How a small helical binder could hold a YciI family protein

The surface at stake is a patch on a YciI family protein from Pseudomonadota, built mostly from helices with a short loop alongside. Greasy side chains lie at its middle, with acidic and basic ones scattered around them. The binder is an 80-residue minibinder that lays its first two helices across this patch.

Target sequence: MFVVNLSYKKPISEIEKQIEAHRAFLDIYYKGGYFLASGAKNPRNGSIILVNSKIKRDTLEKILLEDPFSIEGIADYEIIEFVPSKYAAILADSI
Starting binder sequence: MTREERIRRIRIGLRLFLRNLERLREAREAGGDDEELYEVLAVAAEIAMDYVVDGLREEGVISAEDARRLKERIRREVLR

Predicted starting complex, target first:
Amino acid sequence: MFVVNLSYKKPISEIEKQIEAHRAFLDIYYKGGYFLASGAKNPRNGSIILVNSKIKRDTLEKILLEDPFSIEGIADYEIIEFVPSKYAAILADSI
Amino acid sequence: MTREERIRRIRIGLRLFLRNLERLREAREAGGDDEELYEVLAVAAEIAMDYVVDGLREEGVISAEDARRLKERIRREVLR
């Protein structure tokens, strides 16, 4: 599974212009069953997307290029792959 | 949801739909061998289509029946 670490490169005014489109992008991949969770970091200098293991890293890299935040150069994306050695039972079918 | 918010969602959905179609076309032209990428992009395009078509129905631009027919036609002629 993956953690996608977004780091903002632009001021809040630019982020706000694209936030609705970014959320729609996220909703598409939630409904598709690929994204599990996302949220702002604390401090709010970026965000995290939690991605299941249903897709390969290469596929994930390609779909992230379609994020409005990627298209508009708002964020840098770091993809961290890991294999959960322990997990809550409720997540068993999602990882 | 306000009318302005609904129109904005339709516009966003259309933009995302058209981008996914372009990526699908590019994947097909490159030989179409990445089955996972193609499947993921097709799923995303269909969901983005729902944003557009359902938004048009909610605005009263098309009927519920016409929305259903339009989705079926797009799936048959555009996404397959």

On the binder's helix 1, R8 pairs with the target's E20, I12 and L16 cover A21, A24 and I28, and R19 and R23 reach E66. On helix 2, E36 bonds to K56 and T59, while V40, V43, A44 and I47 line up over Y34, Y29, I28 and K31. Between the helices, D34 pairs with K62.

Both the structures and the verdicts on binding are computed, not measured, so whether any of these designs really binds is unknown. Each trial alters the template, meaning the best design so far. A variant becomes the new template only if it is predicted to bind better.

Problem: Trial 1 trims two helix 2 residues, L37V+I47V. L37 rests on the target's K62, and I47 on I28 and K31. Good idea or bad idea for binding?
Solution: Bad idea; predicted binding drops sharply. V47 keeps its neighbors, but V37 makes only slight contact with K62 and T59. Valine is smaller than either original, so lost greasy contact is a plausible cause, though the two mutations can't be separated.

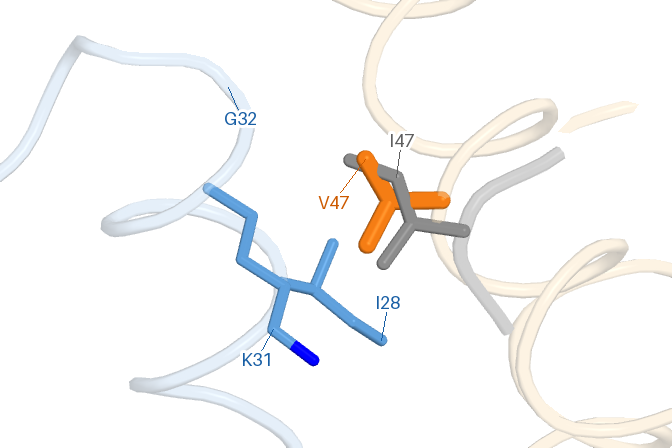
The I47V mutation, with the old side chain in gray, the new one in orange and the target's I28, K31 and G32 in blue. Here and below, any dashes link polar atoms that lie close in one sampled model; only those that persist from model to model count as bonds in the text.

Problem: Trial 2 tests E36G+I47V. E36, near the start of helix 2, hydrogen-bonds to T59 and to the backbone of K56, and lies against I55. How does the pair change binding to the target?
Solution: It erodes predicted binding, by a large margin. G36 has no side chain to make those hydrogen bonds, and only a faint contact with T59 remains. That loss probably hurts, but I47V is present here too and may share the blame.

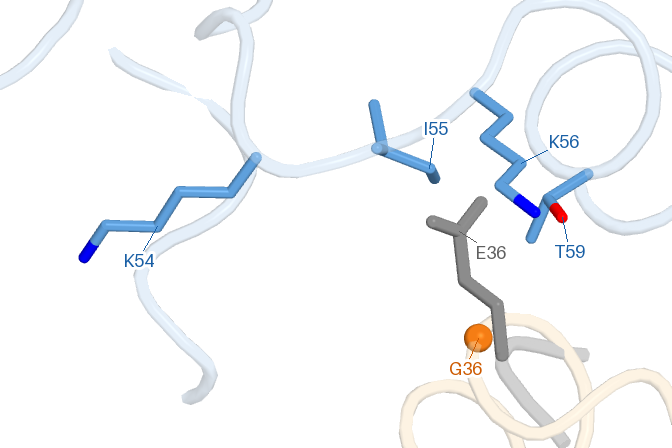
The E36G mutation beside the target's K54, I55, K56 and T59.

Problem: Trial 3 combines V43I+M49F+Y51R+R73E. V43 sits against the target's Y34, and Y51 contacts D27 and hydrogen-bonds to it. M49 and R73 have no steady contact with the target. Would this variant be preferred over the template?
Solution: Yes, it is predicted to bind better, and all four mutations enter the template. R51 now forms a salt bridge with D27 and rests on A24, L16 gains F25, and I43 touches Y34 only lightly. Opposite charges at R51 and D27 suit each other, but four mutations arrive together and none can claim the gain.

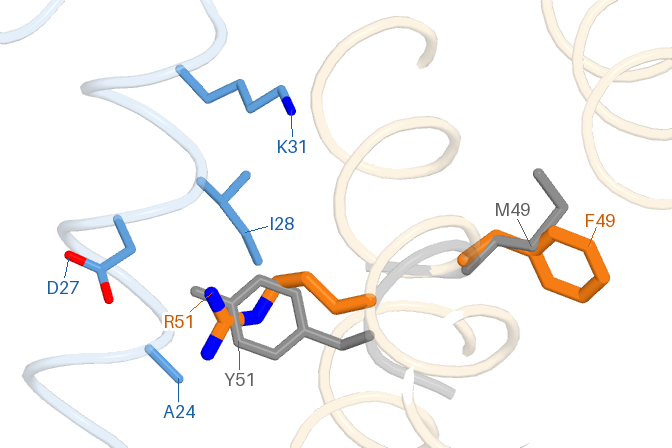
The Y51R and M49F mutations near the target's A24, D27, I28 and K31.

Problem: Trial 4 makes N20V+E36D. N20, on helix 1, hydrogen-bonds to the target's Y29. E36 has its bonds to K56 and T59 and its contact with I55. Should this be considered a gain-of-binding variant?
Solution: No, predicted binding is neutral. V20 loses the bond to Y29, while D36 keeps both of its hydrogen bonds despite being one carbon shorter. Holding on to those bonds may be why the shorter acid is tolerated.

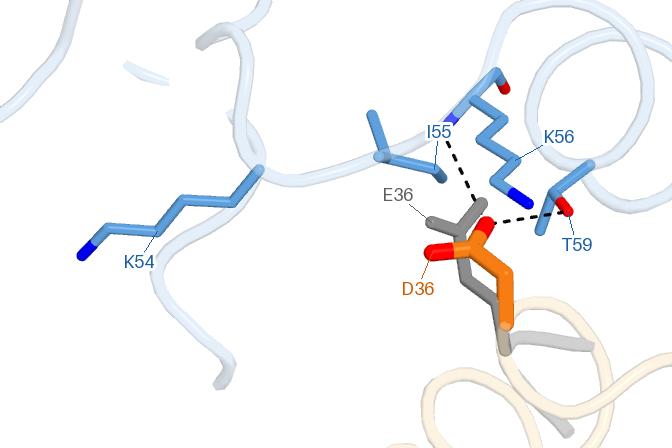
The E36D mutation with the target's K54, I55, K56 and T59.

Problem: Trial 5 tries R9K+R51Y. R9 on helix 1 forms a salt bridge with the target's E20, and R51 on helix 2 forms one with D27 while resting on A24. Good idea or bad?
Solution: Bad idea; binding is predicted to weaken. K9 barely reaches E20, and Y51 keeps A24 but has no charge to offer D27. Two salt bridges disappear at once, and the contacts don't show which loss matters.

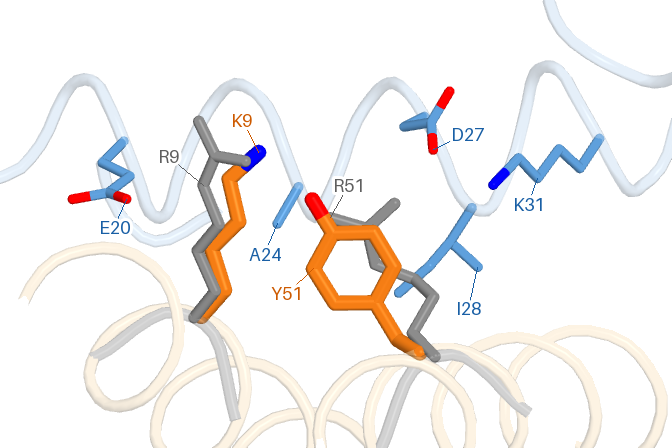
The R51Y and R9K mutations among the target's E20, A24, D27, I28 and K31.

Problem: Trial 6 pairs E36D with L41V. E36 plays its usual part at K56 and T59, while L41, further along helix 2, only brushes the target's I63. What does E36D+L41V do to binding?
Solution: It lowers predicted binding. D36 again keeps its hydrogen bonds, V41 still brushes I63, and L37 even gains contact with T59. The contacts don't explain the drop. Since E36D was tolerated alongside N20V, the smaller side chain at 41 is a suspect, but no more than that.

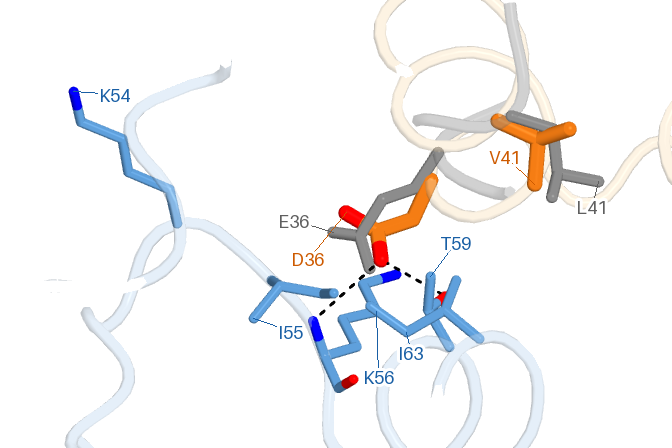
The E36D and L41V mutations near the target's K54, I55, K56, T59 and I63.

Problem: Trial 7 swaps like for like with R8K+E36Q. R8 pairs with the target's E20, and E36 bonds to K56 and T59. Is the variant preferred over the template?
Solution: No; neither is predicted to bind better. K8 keeps the salt bridge to E20, and Q36 keeps its hydrogen bonds and adds one to the backbone of K54. Position 36 seems to need a polar side chain more than a negative charge.

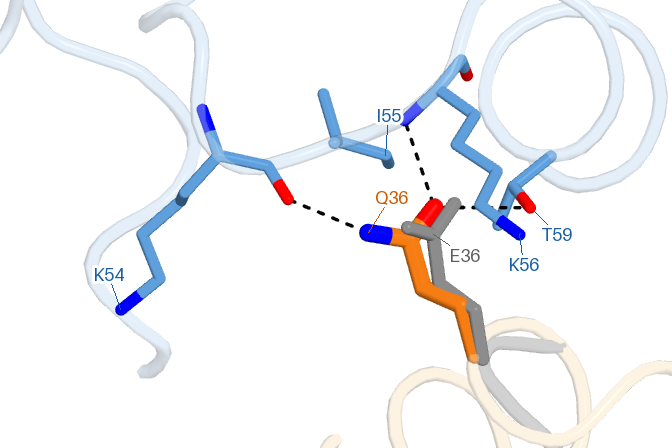
The E36Q mutation beside the target's K54, I55, K56 and T59.

Problem: Trial 8 introduces E5D+R19Q+E36Y+I47T. E5 lightly touches E20, R19 pairs with E66 and rests on I71, E36 bonds to K56 and T59, and I47 covers I28 and K31. Is this a gain-of-binding variant?
Solution: No, it is expected to lose a great deal of binding. Q19 carries no charge for E66, and Y36 bonds to the backbone of K54 and I55 but gives up T59. T47 keeps its neighbors with a smaller, more polar side chain. Any of these could contribute.

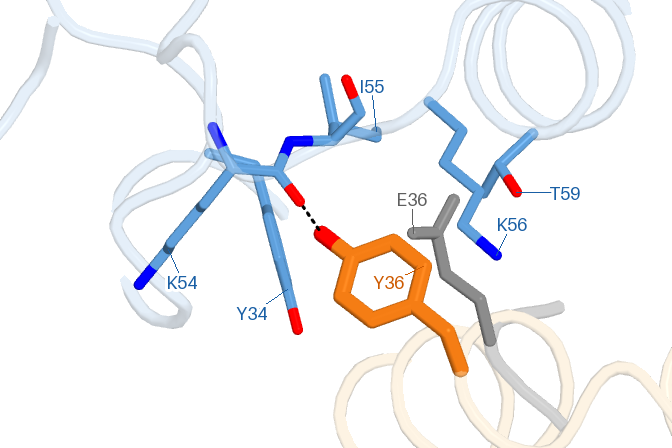
The E36Y mutation with the target's Y34, K54, I55, K56 and T59.

Problem: Trial 9 puts proline into both helices with R8P+E36P. R8 holds the target's E20, and E36 holds K56 and T59. Good idea or bad idea?
Solution: Bad idea; predicted binding falls steeply. P8 has no steady contact with the target, and P36 keeps only K56, with no hydrogen bonds. Proline can supply neither the charge nor the polar groups that are lost, and it often disturbs helices as well.

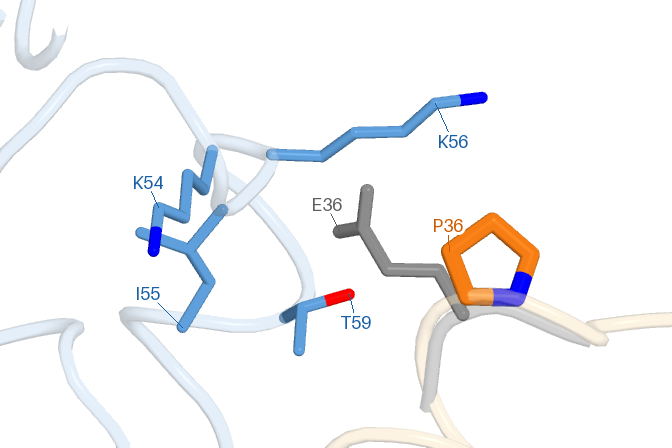
The E36P mutation near the target's K54, I55, K56 and T59.

Problem: Trial 10 tests R23Q+I47L. R23 on helix 1 forms a salt bridge with the target's E66, and I47 covers I28 and K31. How does binding respond?
Solution: It is predicted to weaken. Q23 still touches E66 and bonds to the backbone of K62, but the salt bridge is gone, and R19 loses its own to E66. L47 keeps K31 and lets go of I28. Less charge pairing and a poorer greasy fit are both plausible reasons.

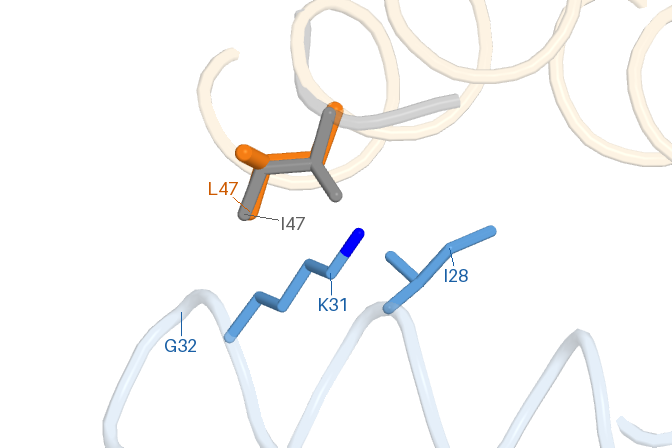
The I47L mutation with the target's I28, K31 and G32.

Problem: Trial 11 makes D34E+R51M. D34, in the loop between the helices, pairs with the target's K62 but lies near the acidic D58. R51 pairs with D27 and rests on A24. Does this variant beat the template?
Solution: No, the two are predicted to bind about equally. E34 keeps the salt bridge to K62. M51 gives up D27 but stays on A24, so the charge pair at 51 looks dispensable, at least alongside D34E.

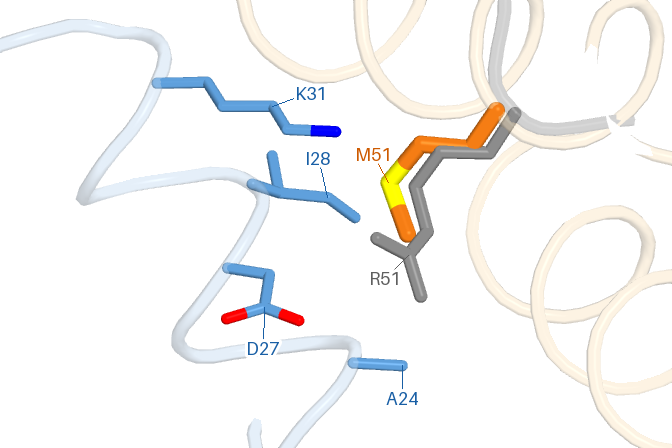
The R51M mutation among the target's A24, D27, I28 and K31.

Problem: Trial 12 combines E36D+A48F. E36 has its bonds to K56 and T59, and the small A48 on helix 2 sits against the target's I28. Does this count as a gain of binding?
Solution: No, a large loss is predicted. The model settles on no reliable placement for this variant, so there are no new contacts to read. Phenylalanine is far bulkier than alanine and may not fit against I28, but that remains a guess.

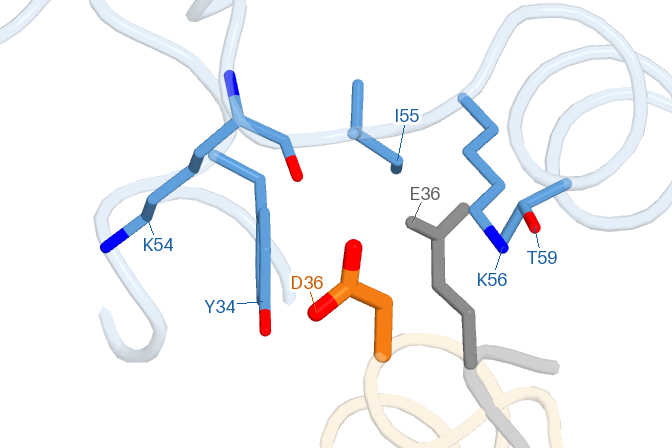
The E36D mutation with the target's Y34, K54, I55, K56 and T59.

Problem: Trial 13 changes four contact residues, L16I+R23P+V40I+R51A. L16 covers A24, F25 and I28, R23 pairs with E66, V40 rests on Y34 and T59, and R51 pairs with D27. Good for binding, or bad?
Solution: Bad; predicted binding collapses. Again the modelled position can't be trusted, so the contacts explain nothing. Proline within helix 1 is a reasonable suspect, but the trial doesn't isolate it.

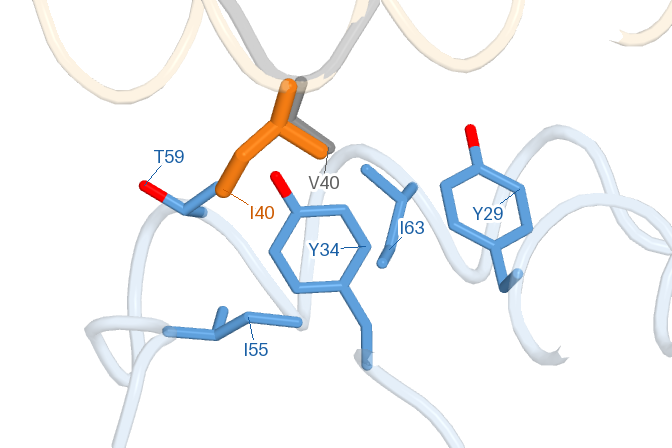
The V40I mutation near the target's Y29, Y34, I55, T59 and I63.

Problem: Trial 14 tests N20V+V40Y. N20 bonds to the target's Y29, and V40 lies over Y34 and T59 in the middle of helix 2. What happens to binding?
Solution: It is predicted to suffer badly, even though Y40 touches more of the target, adding I55, I63 and a hydrogen bond to the backbone of K54. The contacts don't explain this. N20V was tolerated beside E36D, so suspicion falls on the bulky tyrosine.

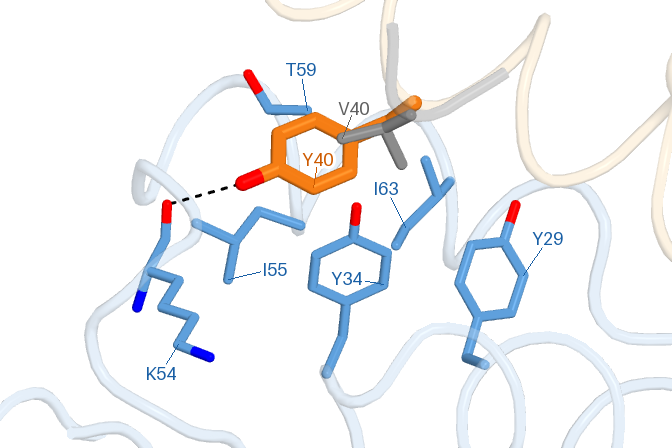
The V40Y mutation with the target's Y29, Y34, K54, I55, T59 and I63.

Problem: Trial 15 makes G13Y+E46I. Neither G13 on helix 1 nor E46 on helix 2 has a steady contact with the target. Would this variant be chosen over the template?
Solution: Yes, it is predicted to bind better, and both mutations are carried forward. Y13 rests on A24 and I28 and hydrogen-bonds to D27, while I46 still touches nothing on the target. An aromatic ring with a polar hydroxyl suits this mixed spot, so Y13 is the likelier contributor, though not a proven one.

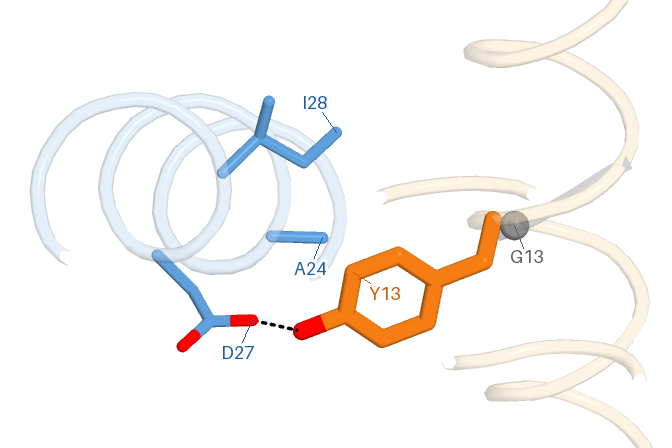
The G13Y mutation beside the target's A24, D27 and I28.

Problem: Trial 16 tries A27L+R80Q. A27 lies toward the end of helix 1 and R80 is the binder's last residue; neither steadily contacts the target. Gain of binding or not?
Solution: Yes, a gain is predicted, and both mutations join the template. L27 and Q80 still make no steady contact with the target, so the interface offers no direct explanation. Any benefit may come from within the binder itself.

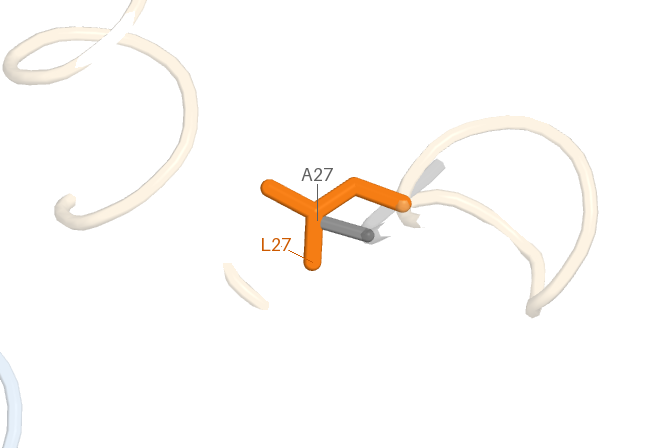
The A27L mutation, with no target residue close enough to be drawn.

The best design overall is therefore the one from trial 16, carrying G13Y+A27L+V43I+E46I+M49F+Y51R+R73E+R80Q. It is predicted to bind far better than the starting design.

Final binder sequence: MTREERIRRIRIYLRLFLRNLERLRELREAGGDDEELYEVLAIAAIIAFDRVVDGLREEGVISAEDARRLKEEIRREVLQ

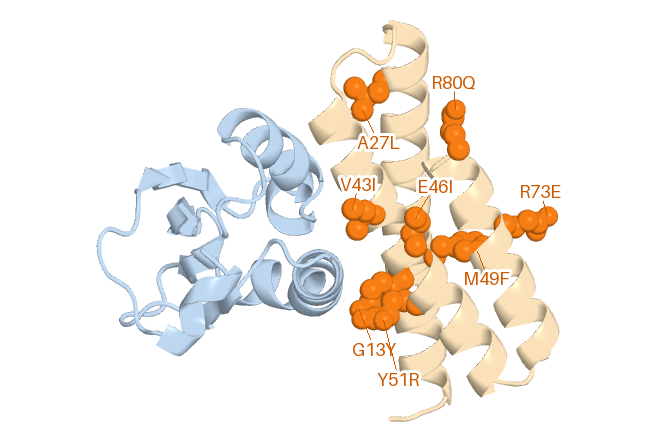
The whole final complex, with the target in pale blue, the binder in pale orange and the side chains that differ from the start as orange spheres.

What does this target want from a binder? The predictions favor a greasy center: L16 and I47 over I28, V40 over Y34 and T59, and Y13 reaching A24, I28 and D27. I47 looks worth keeping, since valine, threonine and leucine there all appear in weaker variants, though always with other mutations. At 36, a polar side chain that bonds to T59 and the backbone of K56 is favored; glutamine and aspartate can stand in for glutamate, while glycine, tyrosine and proline come with large losses. Around the edge, basic residues at 8, 19 and 23 suit the target's E20 and E66, and an acid at 34 suits K62. Position 51 is more forgiving, since methionine holds level there. The predictions advise against proline in the contacting helices and, more tentatively, against bulky residues at 40 and 48.